The starting design is a 91-residue minibinder aimed at YiaG, a DNA-binding transcriptional regulator from Rhodobacterales. All structures and effects described here come from computation, not from experiment.

Target sequence: MQTHQEKYHYTECGLDTVYLLNGFEVTETPYGRGVSIHDVDGLHRAIGLQLSEQSAPLSGREFRFIRHELDLSQKALAVLIGVDEQSIARWEKDKTKIPAPAQRLVGAYYRDKVNDEETGLADALERLSALDAEMHRLMTLARSSEDQWIVCAA

Starting binder sequence: SPGRYKYSRELPLPFDGDEERAQEVYDVVADIIKRLIRELGVKVYKELYLEPSPSGDYEALPINLYSNSEEEIDEFMERLLEEFAKEPVLN

The two are predicted to dock like this:
Amino acid sequence: MQTHQEKYHYTECGLDTVYLLNGFEVTETPYGRGVSIHDVDGLHRAIGLQLSEQSAPLSGREFRFIRHELDLSQKALAVLIGVDEQSIARWEKDKTKIPAPAQRLVGAYYRDKVNDEETGLADALERLSALDAEMHRLMTLARSSEDQWIVCAA
Amino acid sequence: SPGRYKYSRELPLPFDGDEERAQEVYDVVADIIKRLIRELGVKVYKELYLEPSPSGDYEALPINLYSNSEEEIDEFMERLLEEFAKEPVLN
């Protein structure tokens, strides 16, 4: 498709790397050039999915964007992925590098939540993070009637 | 979060001034938005950004508005511009 409209530098999401080719309208007003964007939730989903799939290191702002789209505080995300809250804060300020495992985990979690996939990753991560404070348990195993080893519930 | 809405309307609202002038502009705009939300009975999420330039002066008050109703946010924008035109502080 050919367009004659200037692209729009969309910084309102907190990123300085996003440009829109269309899907916005510009209106001149006495108080500046107004901009309207259609389907903001779809736009943010597309941005988030793109960031969640990139192999390049996320910037602090990009990591913060994903966290905000998940509606998680820095503390909640830290609990979810098993790091301390100050690590999240430092990553988002570009004070320290985001470890590749943390980036991959958050990206996978984001994709699972946004795409409504029944992968079980999001559910498993949420369950495991909730169990971090629980005491160690004995593991008891038995042979089932189907001739398999099973772990018995406590 | 803006990602929970279908529609946005964004307005830069340029002005020049020091911190005292910027606070005056902010207060007038915030009051207008609050009154219009109440008067129209609409669900509009607002973000107002008041940040100085590196020199310490202010150059604009960006206004970002979000809603899940296109008709409501369009009516809100029309009314907002009408109220701005009545305010000496903004003109």

The binder's first strand and the residue before it form backbone hydrogen bonds along the target from Val35 to Asp41. Binder Arg4 makes a salt bridge with target Asp71, and binder Lys6 with target Asp39 and Asp41. Further along, binder Leu11, Leu13, Pro14, Leu81, Phe84 and Asn91 gather around target Tyr31.

Each round mutates the binder and compares the result with the baseline, the best design so far.

## Round 1: positions 4, 7 and 90

Problem: Sort the combination of arginine 4 to lysine, tyrosine 7 to arginine and leucine 90 to tryptophan by prediction: stronger binder, weaker binder or no change.

Solution: Much weaker predicted binding, with no reliable placement on the target. In the baseline, Arg4 pairs with target Asp71, Tyr7 rests on target His38, and Leu90 grazes target Tyr31. No single mutation can be blamed.

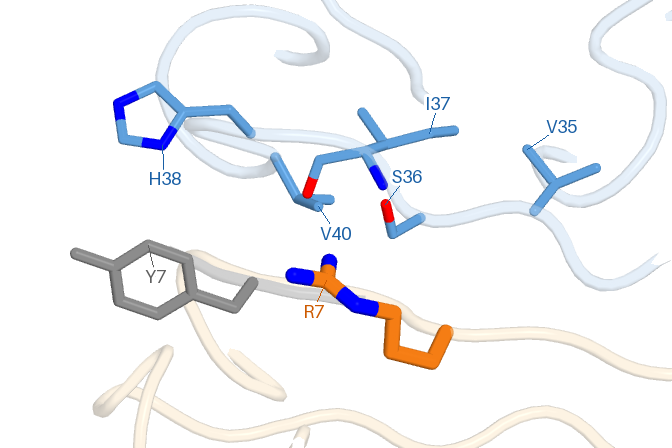
Tyrosine 7 to arginine, overlaid on the baseline pose near target Ser36, Ile37 and His38, with the old side chain gray, the new one orange and target residues blue. Dashes in these pictures mark polar contacts in a single prediction; the text counts only contacts that most of the models share.

## Round 2: position 13

Problem: Is leucine 13 to valine a predicted improvement?

Solution: No, it is a large step backward, and the pose becomes uncertain. Leu13 lies against target Tyr31 and shares a backbone hydrogen bond with it. Valine, shorter and branched near the backbone, may not reach the ring.

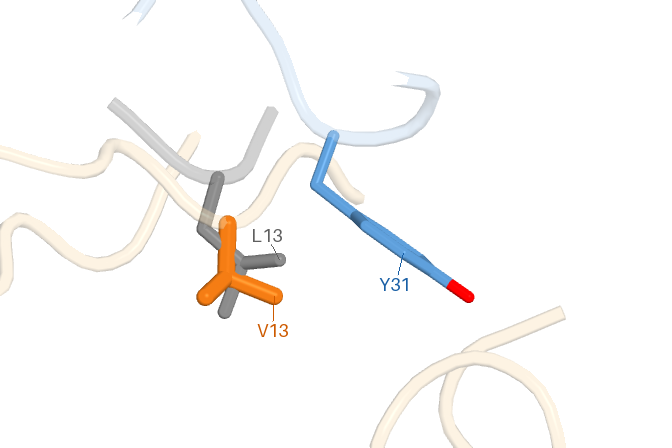
Leucine 13 to valine, overlaid on the baseline pose beside target Tyr31.

## Round 3: position 9

Problem: How does arginine 9 to lysine change predicted affinity?

Solution: It probably raises it. Lys9 keeps arginine's positive charge and contact with target Ser36, and adds a hydrogen bond to that serine. This may outweigh losses elsewhere, including the salt bridge from binder Lys6 to target Asp39. Lys9 enters the baseline.

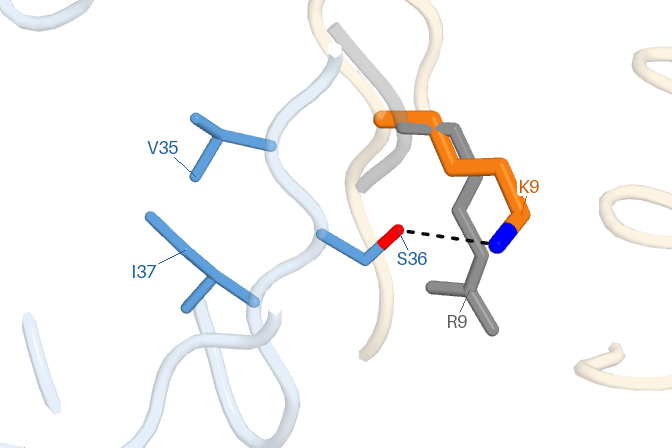
Arginine 9 to lysine beside target Val35, Ser36 and Ile37.

## Round 4: positions 6, 84 and 90

Problem: Were the binder to carry lysine 6 to glutamate, phenylalanine 84 to tyrosine and leucine 90 to arginine, how would it fare?

Solution: Likely far worse than the baseline, and no convincing complex emerges. Glutamate puts a negative charge where Lys6 pairs with target Asp41, a plausible cost. But the other mutations both border target Tyr31, so the cause stays open.

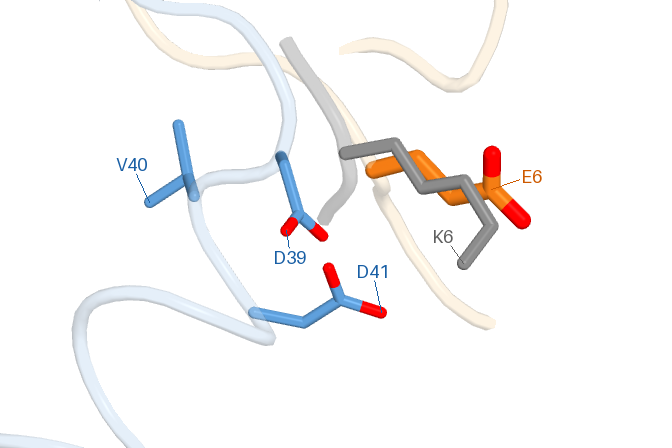
Lysine 6 to glutamate, overlaid on the baseline pose near target Asp39, Val40 and Asp41.

## Round 5: position 90

Problem: Is leucine 90 to tyrosine predicted to give a stronger binder, a weaker binder or no change?

Solution: A much weaker binder is predicted, without a dependable pose. Leu90 only brushes target Tyr31, so its contacts do not explain the drop. Like tryptophan and arginine, tyrosine may be too bulky here.

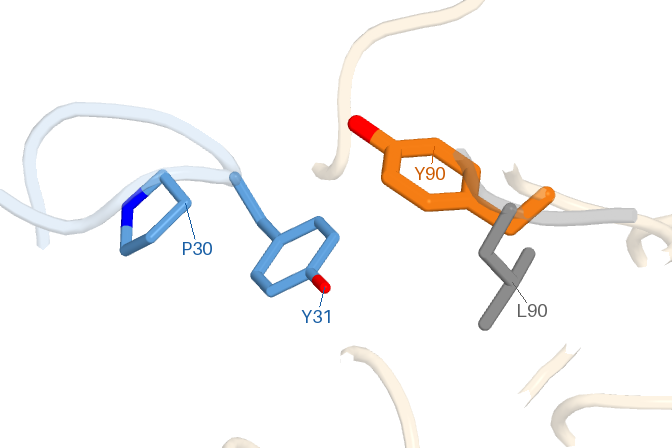
Leucine 90 to tyrosine, overlaid on the baseline pose near target Pro30 and Tyr31.

## Round 6: position 84

Problem: Does phenylalanine 84 to leucine improve on the baseline?

Solution: No, predicted binding falls sharply, and the binder's placement is in doubt. Phe84, in the second helix, presses against target Tyr31 and hydrogen-bonds to it through the backbone. Leucine stays hydrophobic but may lack the broad, flat surface that fits here.

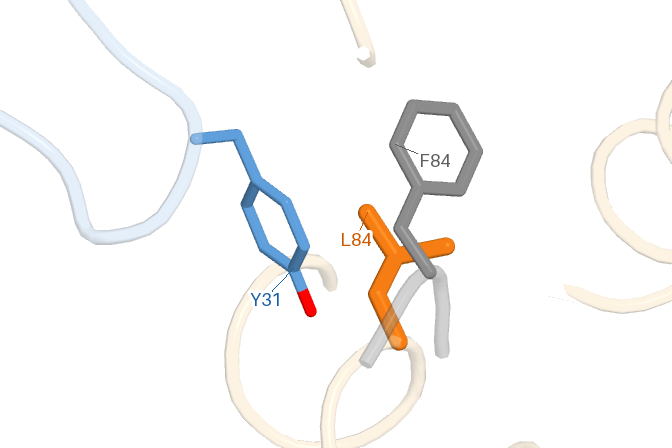
Phenylalanine 84 to leucine beside target Tyr31.

## Round 7: position 26

Problem: What does tyrosine 26 to phenylalanine do to predicted affinity?

Solution: It probably lowers it. This position in the first helix has no lasting target contact with either residue. Binder Leu11 shifts and Pro12 leaves target Gly32 and Arg33, so removing the hydroxyl may act indirectly through the binder's fold.

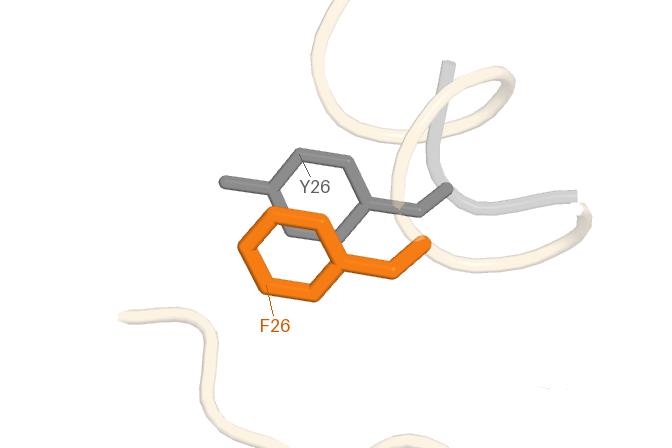
Tyrosine 26 to phenylalanine, with no target residue close enough to show.

## Round 8: positions 2, 6 and 10

Problem: How would a binder with proline 2 to methionine, lysine 6 to arginine and glutamate 10 to serine fare?

Solution: Likely better than the baseline. Ser10 removes a negative charge beside target Glu12 and hydrogen-bonds to that residue and to the backbone of target Val35. Met2 bonds to the backbone of target Glu69 and reaches target Leu70, Tyr110, Lys113 and Val114. Arg6 keeps its backbone bonds but lacks the salt bridge to target Asp41. Relief of repulsion may help, though no mutation is tested alone. All three carry forward.

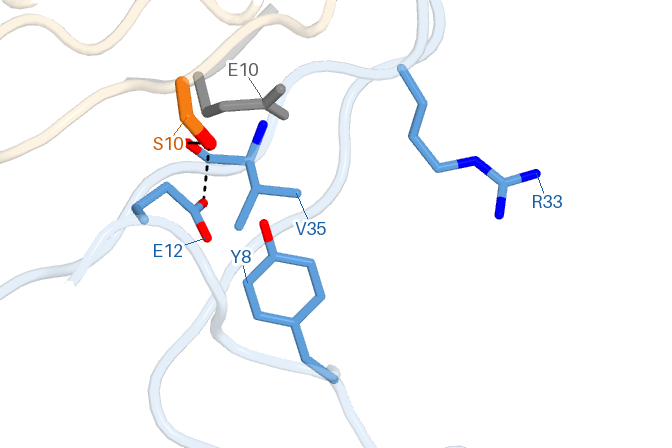
Glutamate 10 to serine near target Tyr8, Glu12, Arg33 and Val35.

## Round 9: position 10

Problem: Sort serine 10 to arginine by prediction: stronger, weaker or unchanged binding.

Solution: No real change is predicted. Arg10 loses serine's side-chain hydrogen bonds but still touches target Glu12 and pairs with the Val35 backbone. Its positive charge may compensate, although no salt bridge to Glu12 appears. Ser10 stays.

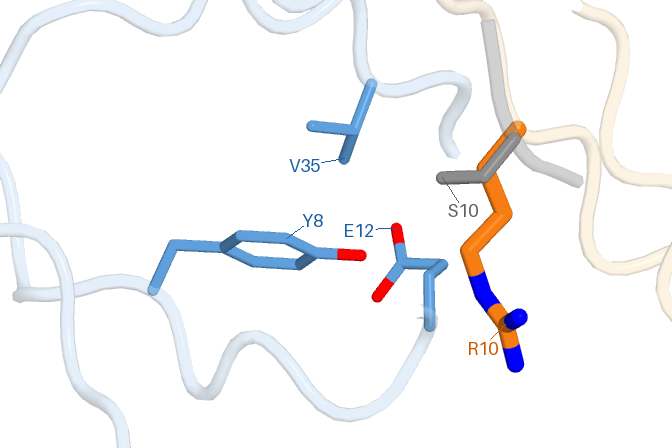
Serine 10 to arginine near target Tyr8, Glu12 and Val35.

## Round 10: position 10

Problem: Is serine 10 to methionine an improvement?

Solution: No, it is a large predicted step backward, with no trustworthy pose. Methionine cannot replace serine's hydrogen bonds to target Glu12 and Val35. Since the long arginine is tolerated, lost polarity seems a likelier cause than size.

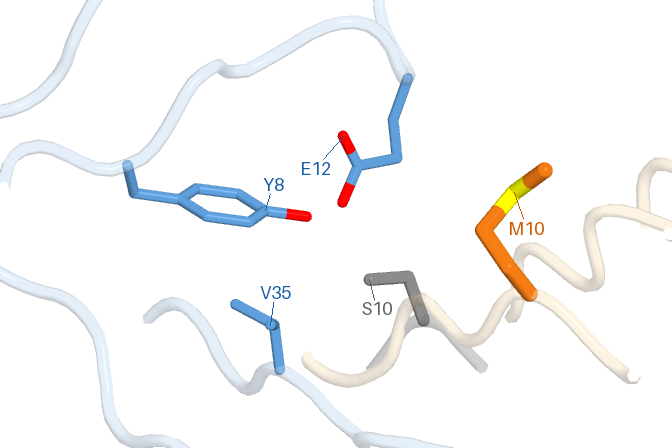
Serine 10 to methionine, overlaid on the baseline pose near target Tyr8, Glu12 and Val35.

## Round 11: positions 7, 64 and 81

Problem: How do tyrosine 7 to isoleucine, asparagine 64 to tyrosine and leucine 81 to isoleucine together change predicted affinity?

Solution: They probably lower it greatly. Ile7 only skims target His38, and Ile81 trades target Tyr31 for Pro30. Tyr64 still touches target Glu12, but binder Ser10 loses its hold there. Any of these changes could contribute.

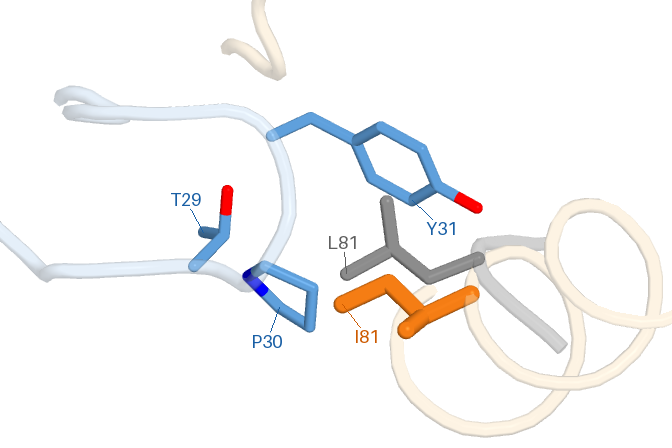
Leucine 81 to isoleucine near target Thr29, Pro30 and Tyr31.

## Round 12: position 13

Problem: Were the binder to carry leucine 13 to alanine, how would it compare?

Solution: Likely far worse than the baseline. Ala13 has no consistent target contact, and binder Leu11 also leaves target Tyr31. Together with the valine result, this suggests that leucine's reach holds the loop against the ring.

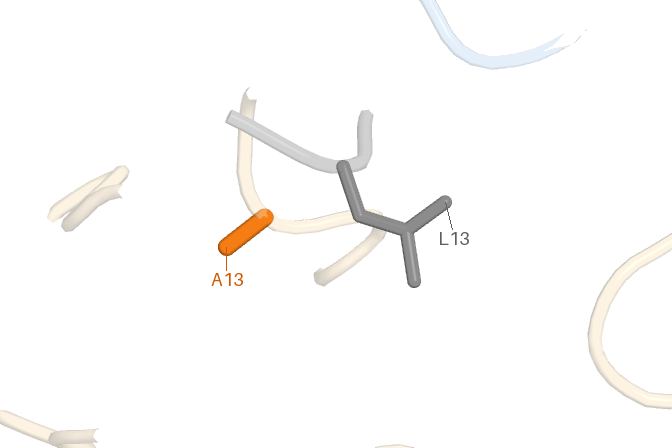
Leucine 13 to alanine, with the baseline overlaid on the new pose and no target residue near enough to show.

## Round 13: position 2

Problem: Is methionine 2 to proline predicted to bind more strongly, more weakly or the same?

Solution: Stronger binding is predicted. The restored proline gives up methionine's contacts and settles against target His44, while binder Arg6 gains a salt bridge to target Asp41. A stiffer terminus may seat the strand better, even though it touches less of the target. Pro2 joins Arg6, Lys9 and Ser10 in the baseline.

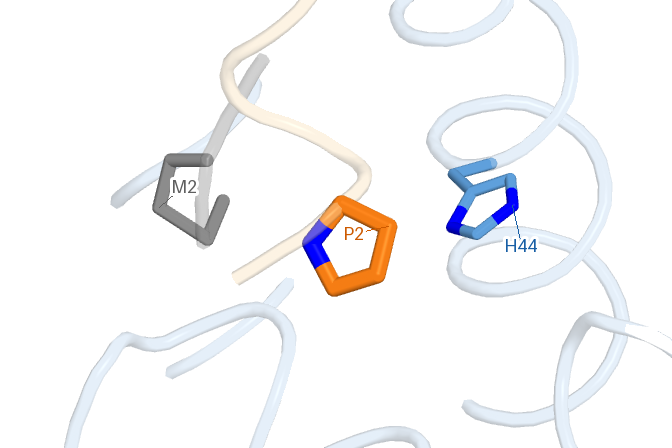
Methionine 2 to proline beside target His44, with the previous binder overlaid on the new pose.

## Round 14: position 4

Problem: Is arginine 4 to methionine a predicted improvement?

Solution: No, it is on par. Met4 loses the salt bridge to target Asp71 and hardly meets that residue, which suggests this charge pair contributes little. Arg4 stays.

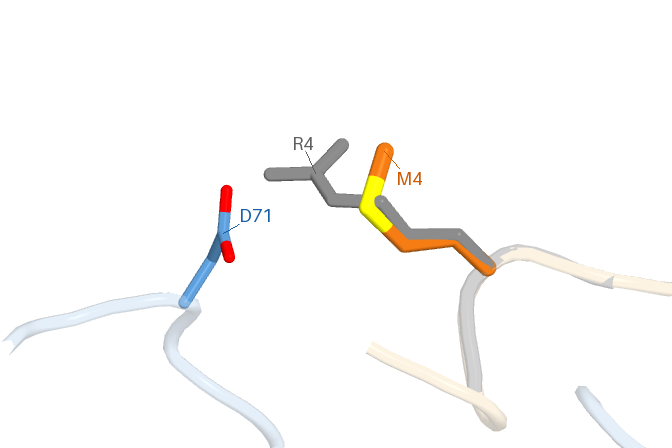
Arginine 4 to methionine beside target Asp71.

## Round 15: positions 7, 8 and 91

Problem: How is affinity expected to respond to tyrosine 7 to leucine, serine 8 to leucine and asparagine 91 to phenylalanine?

Solution: It probably drops. Leu7 still meets target His38, and Leu8 adds contact with target Tyr10, Glu12 and Ile37. However, Phe91 cannot make asparagine's hydrogen bond to target Tyr31, and binder Arg6 loses its salt bridge. The added hydrophobic contact apparently does not repay the polar losses.

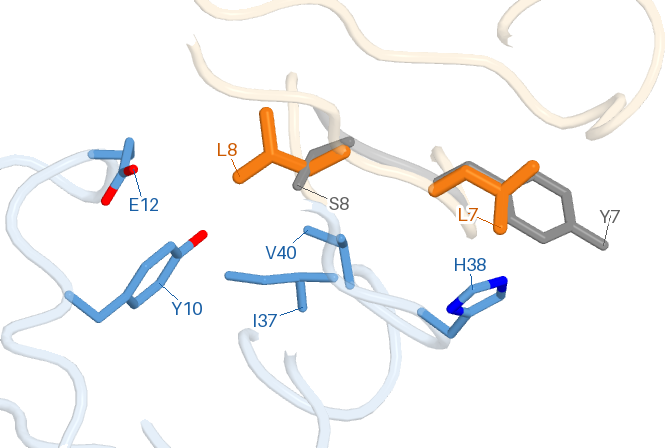
Serine 8 to leucine and tyrosine 7 to leucine near target Tyr10, Glu12, Ile37 and His38.

## Round 16: position 12

Problem: How would a binder with proline 12 to isoleucine fare?

Solution: Likely on par with the baseline, but in a different pose. Pro12 rests on target Gly32 and Arg33, whereas Ile12 meets target Tyr8, Tyr10, Glu12, Val35 and Ile37 and bonds to the Val35 backbone. Isoleucine has the backbone NH that proline lacks, which may let the strands pair differently. Pro12 stays.

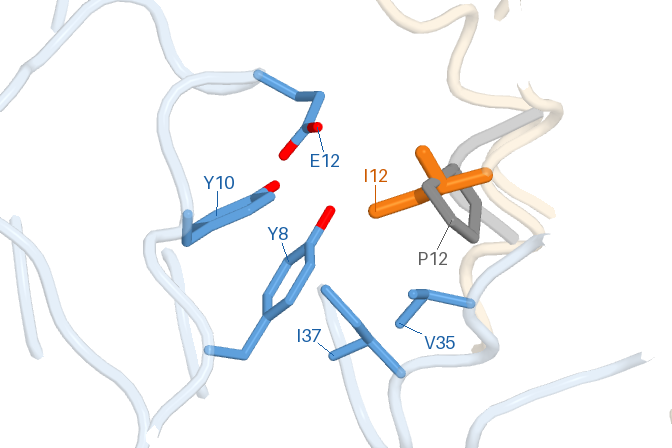
Proline 12 to isoleucine near target Tyr8, Tyr10, Val35 and Ile37, with the baseline overlaid on the new pose.

## Round 17: position 85

Problem: Sort alanine 85 to glycine by prediction: stronger binder, weaker binder or no change.

Solution: No change is predicted. Both residues hydrogen-bond to target Tyr31 through the backbone, so the methyl group seems dispensable. Ala85 stays.

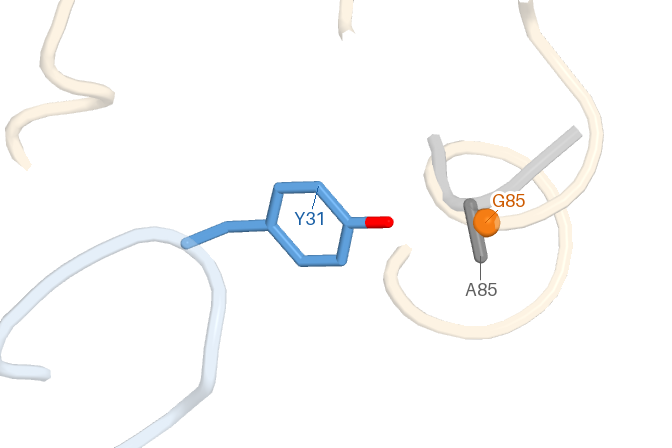
Alanine 85 to glycine beside target Tyr31.

## What the target wants

The best design is the baseline from round 13. It differs from the start by lysine 6 to arginine, arginine 9 to lysine and glutamate 10 to serine. It is predicted to bind far better, with a confidently modelled interface.

Final binder sequence: SPGRYRYSKSLPLPFDGDEERAQEVYDVVADIIKRLIRELGVKVYKELYLEPSPSGDYEALPINLYSNSEEEIDEFMERLLEEFAKEPVLN

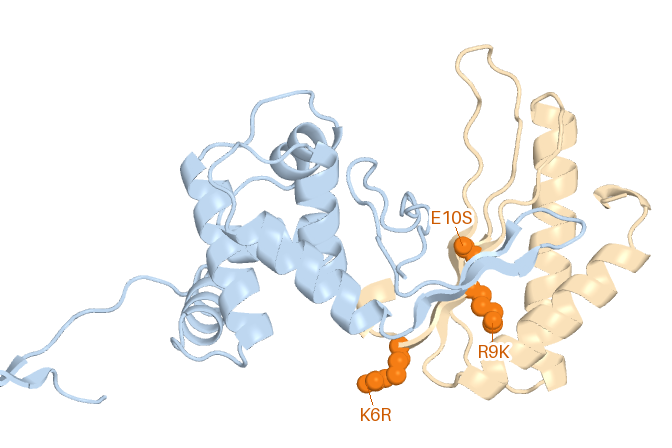
The final complex, with the target pale blue, the binder pale orange and side chains that differ from the start as orange spheres.

The predictions favor a binder that pairs a strand with target Val35 to Asp41 and encloses target Tyr31. Along the strand, they favor lysine at binder position 9 for target Ser36, and serine or arginine at position 10 beside target Glu12. Arg6 opposite target Asp41 and Tyr7 against target His38 also fit, though neither is tested alone. Ahead of the strand, proline is preferred to methionine at position 2.

Around target Tyr31, they favor the long hydrophobic Leu13 and the aromatic Phe84, supported by Leu11, Leu81 and a hydrogen bond from Asn91. Binder positions 4 and 85 look more forgiving.

The predictions argue against shrinking Leu13 or Phe84, placing methionine at position 10, putting a bulky residue such as tyrosine at position 90, or removing the hydroxyl of Tyr26. Acidic side chains facing target Glu12 or Asp41 also look unfavorable, though that evidence comes only from combined mutations.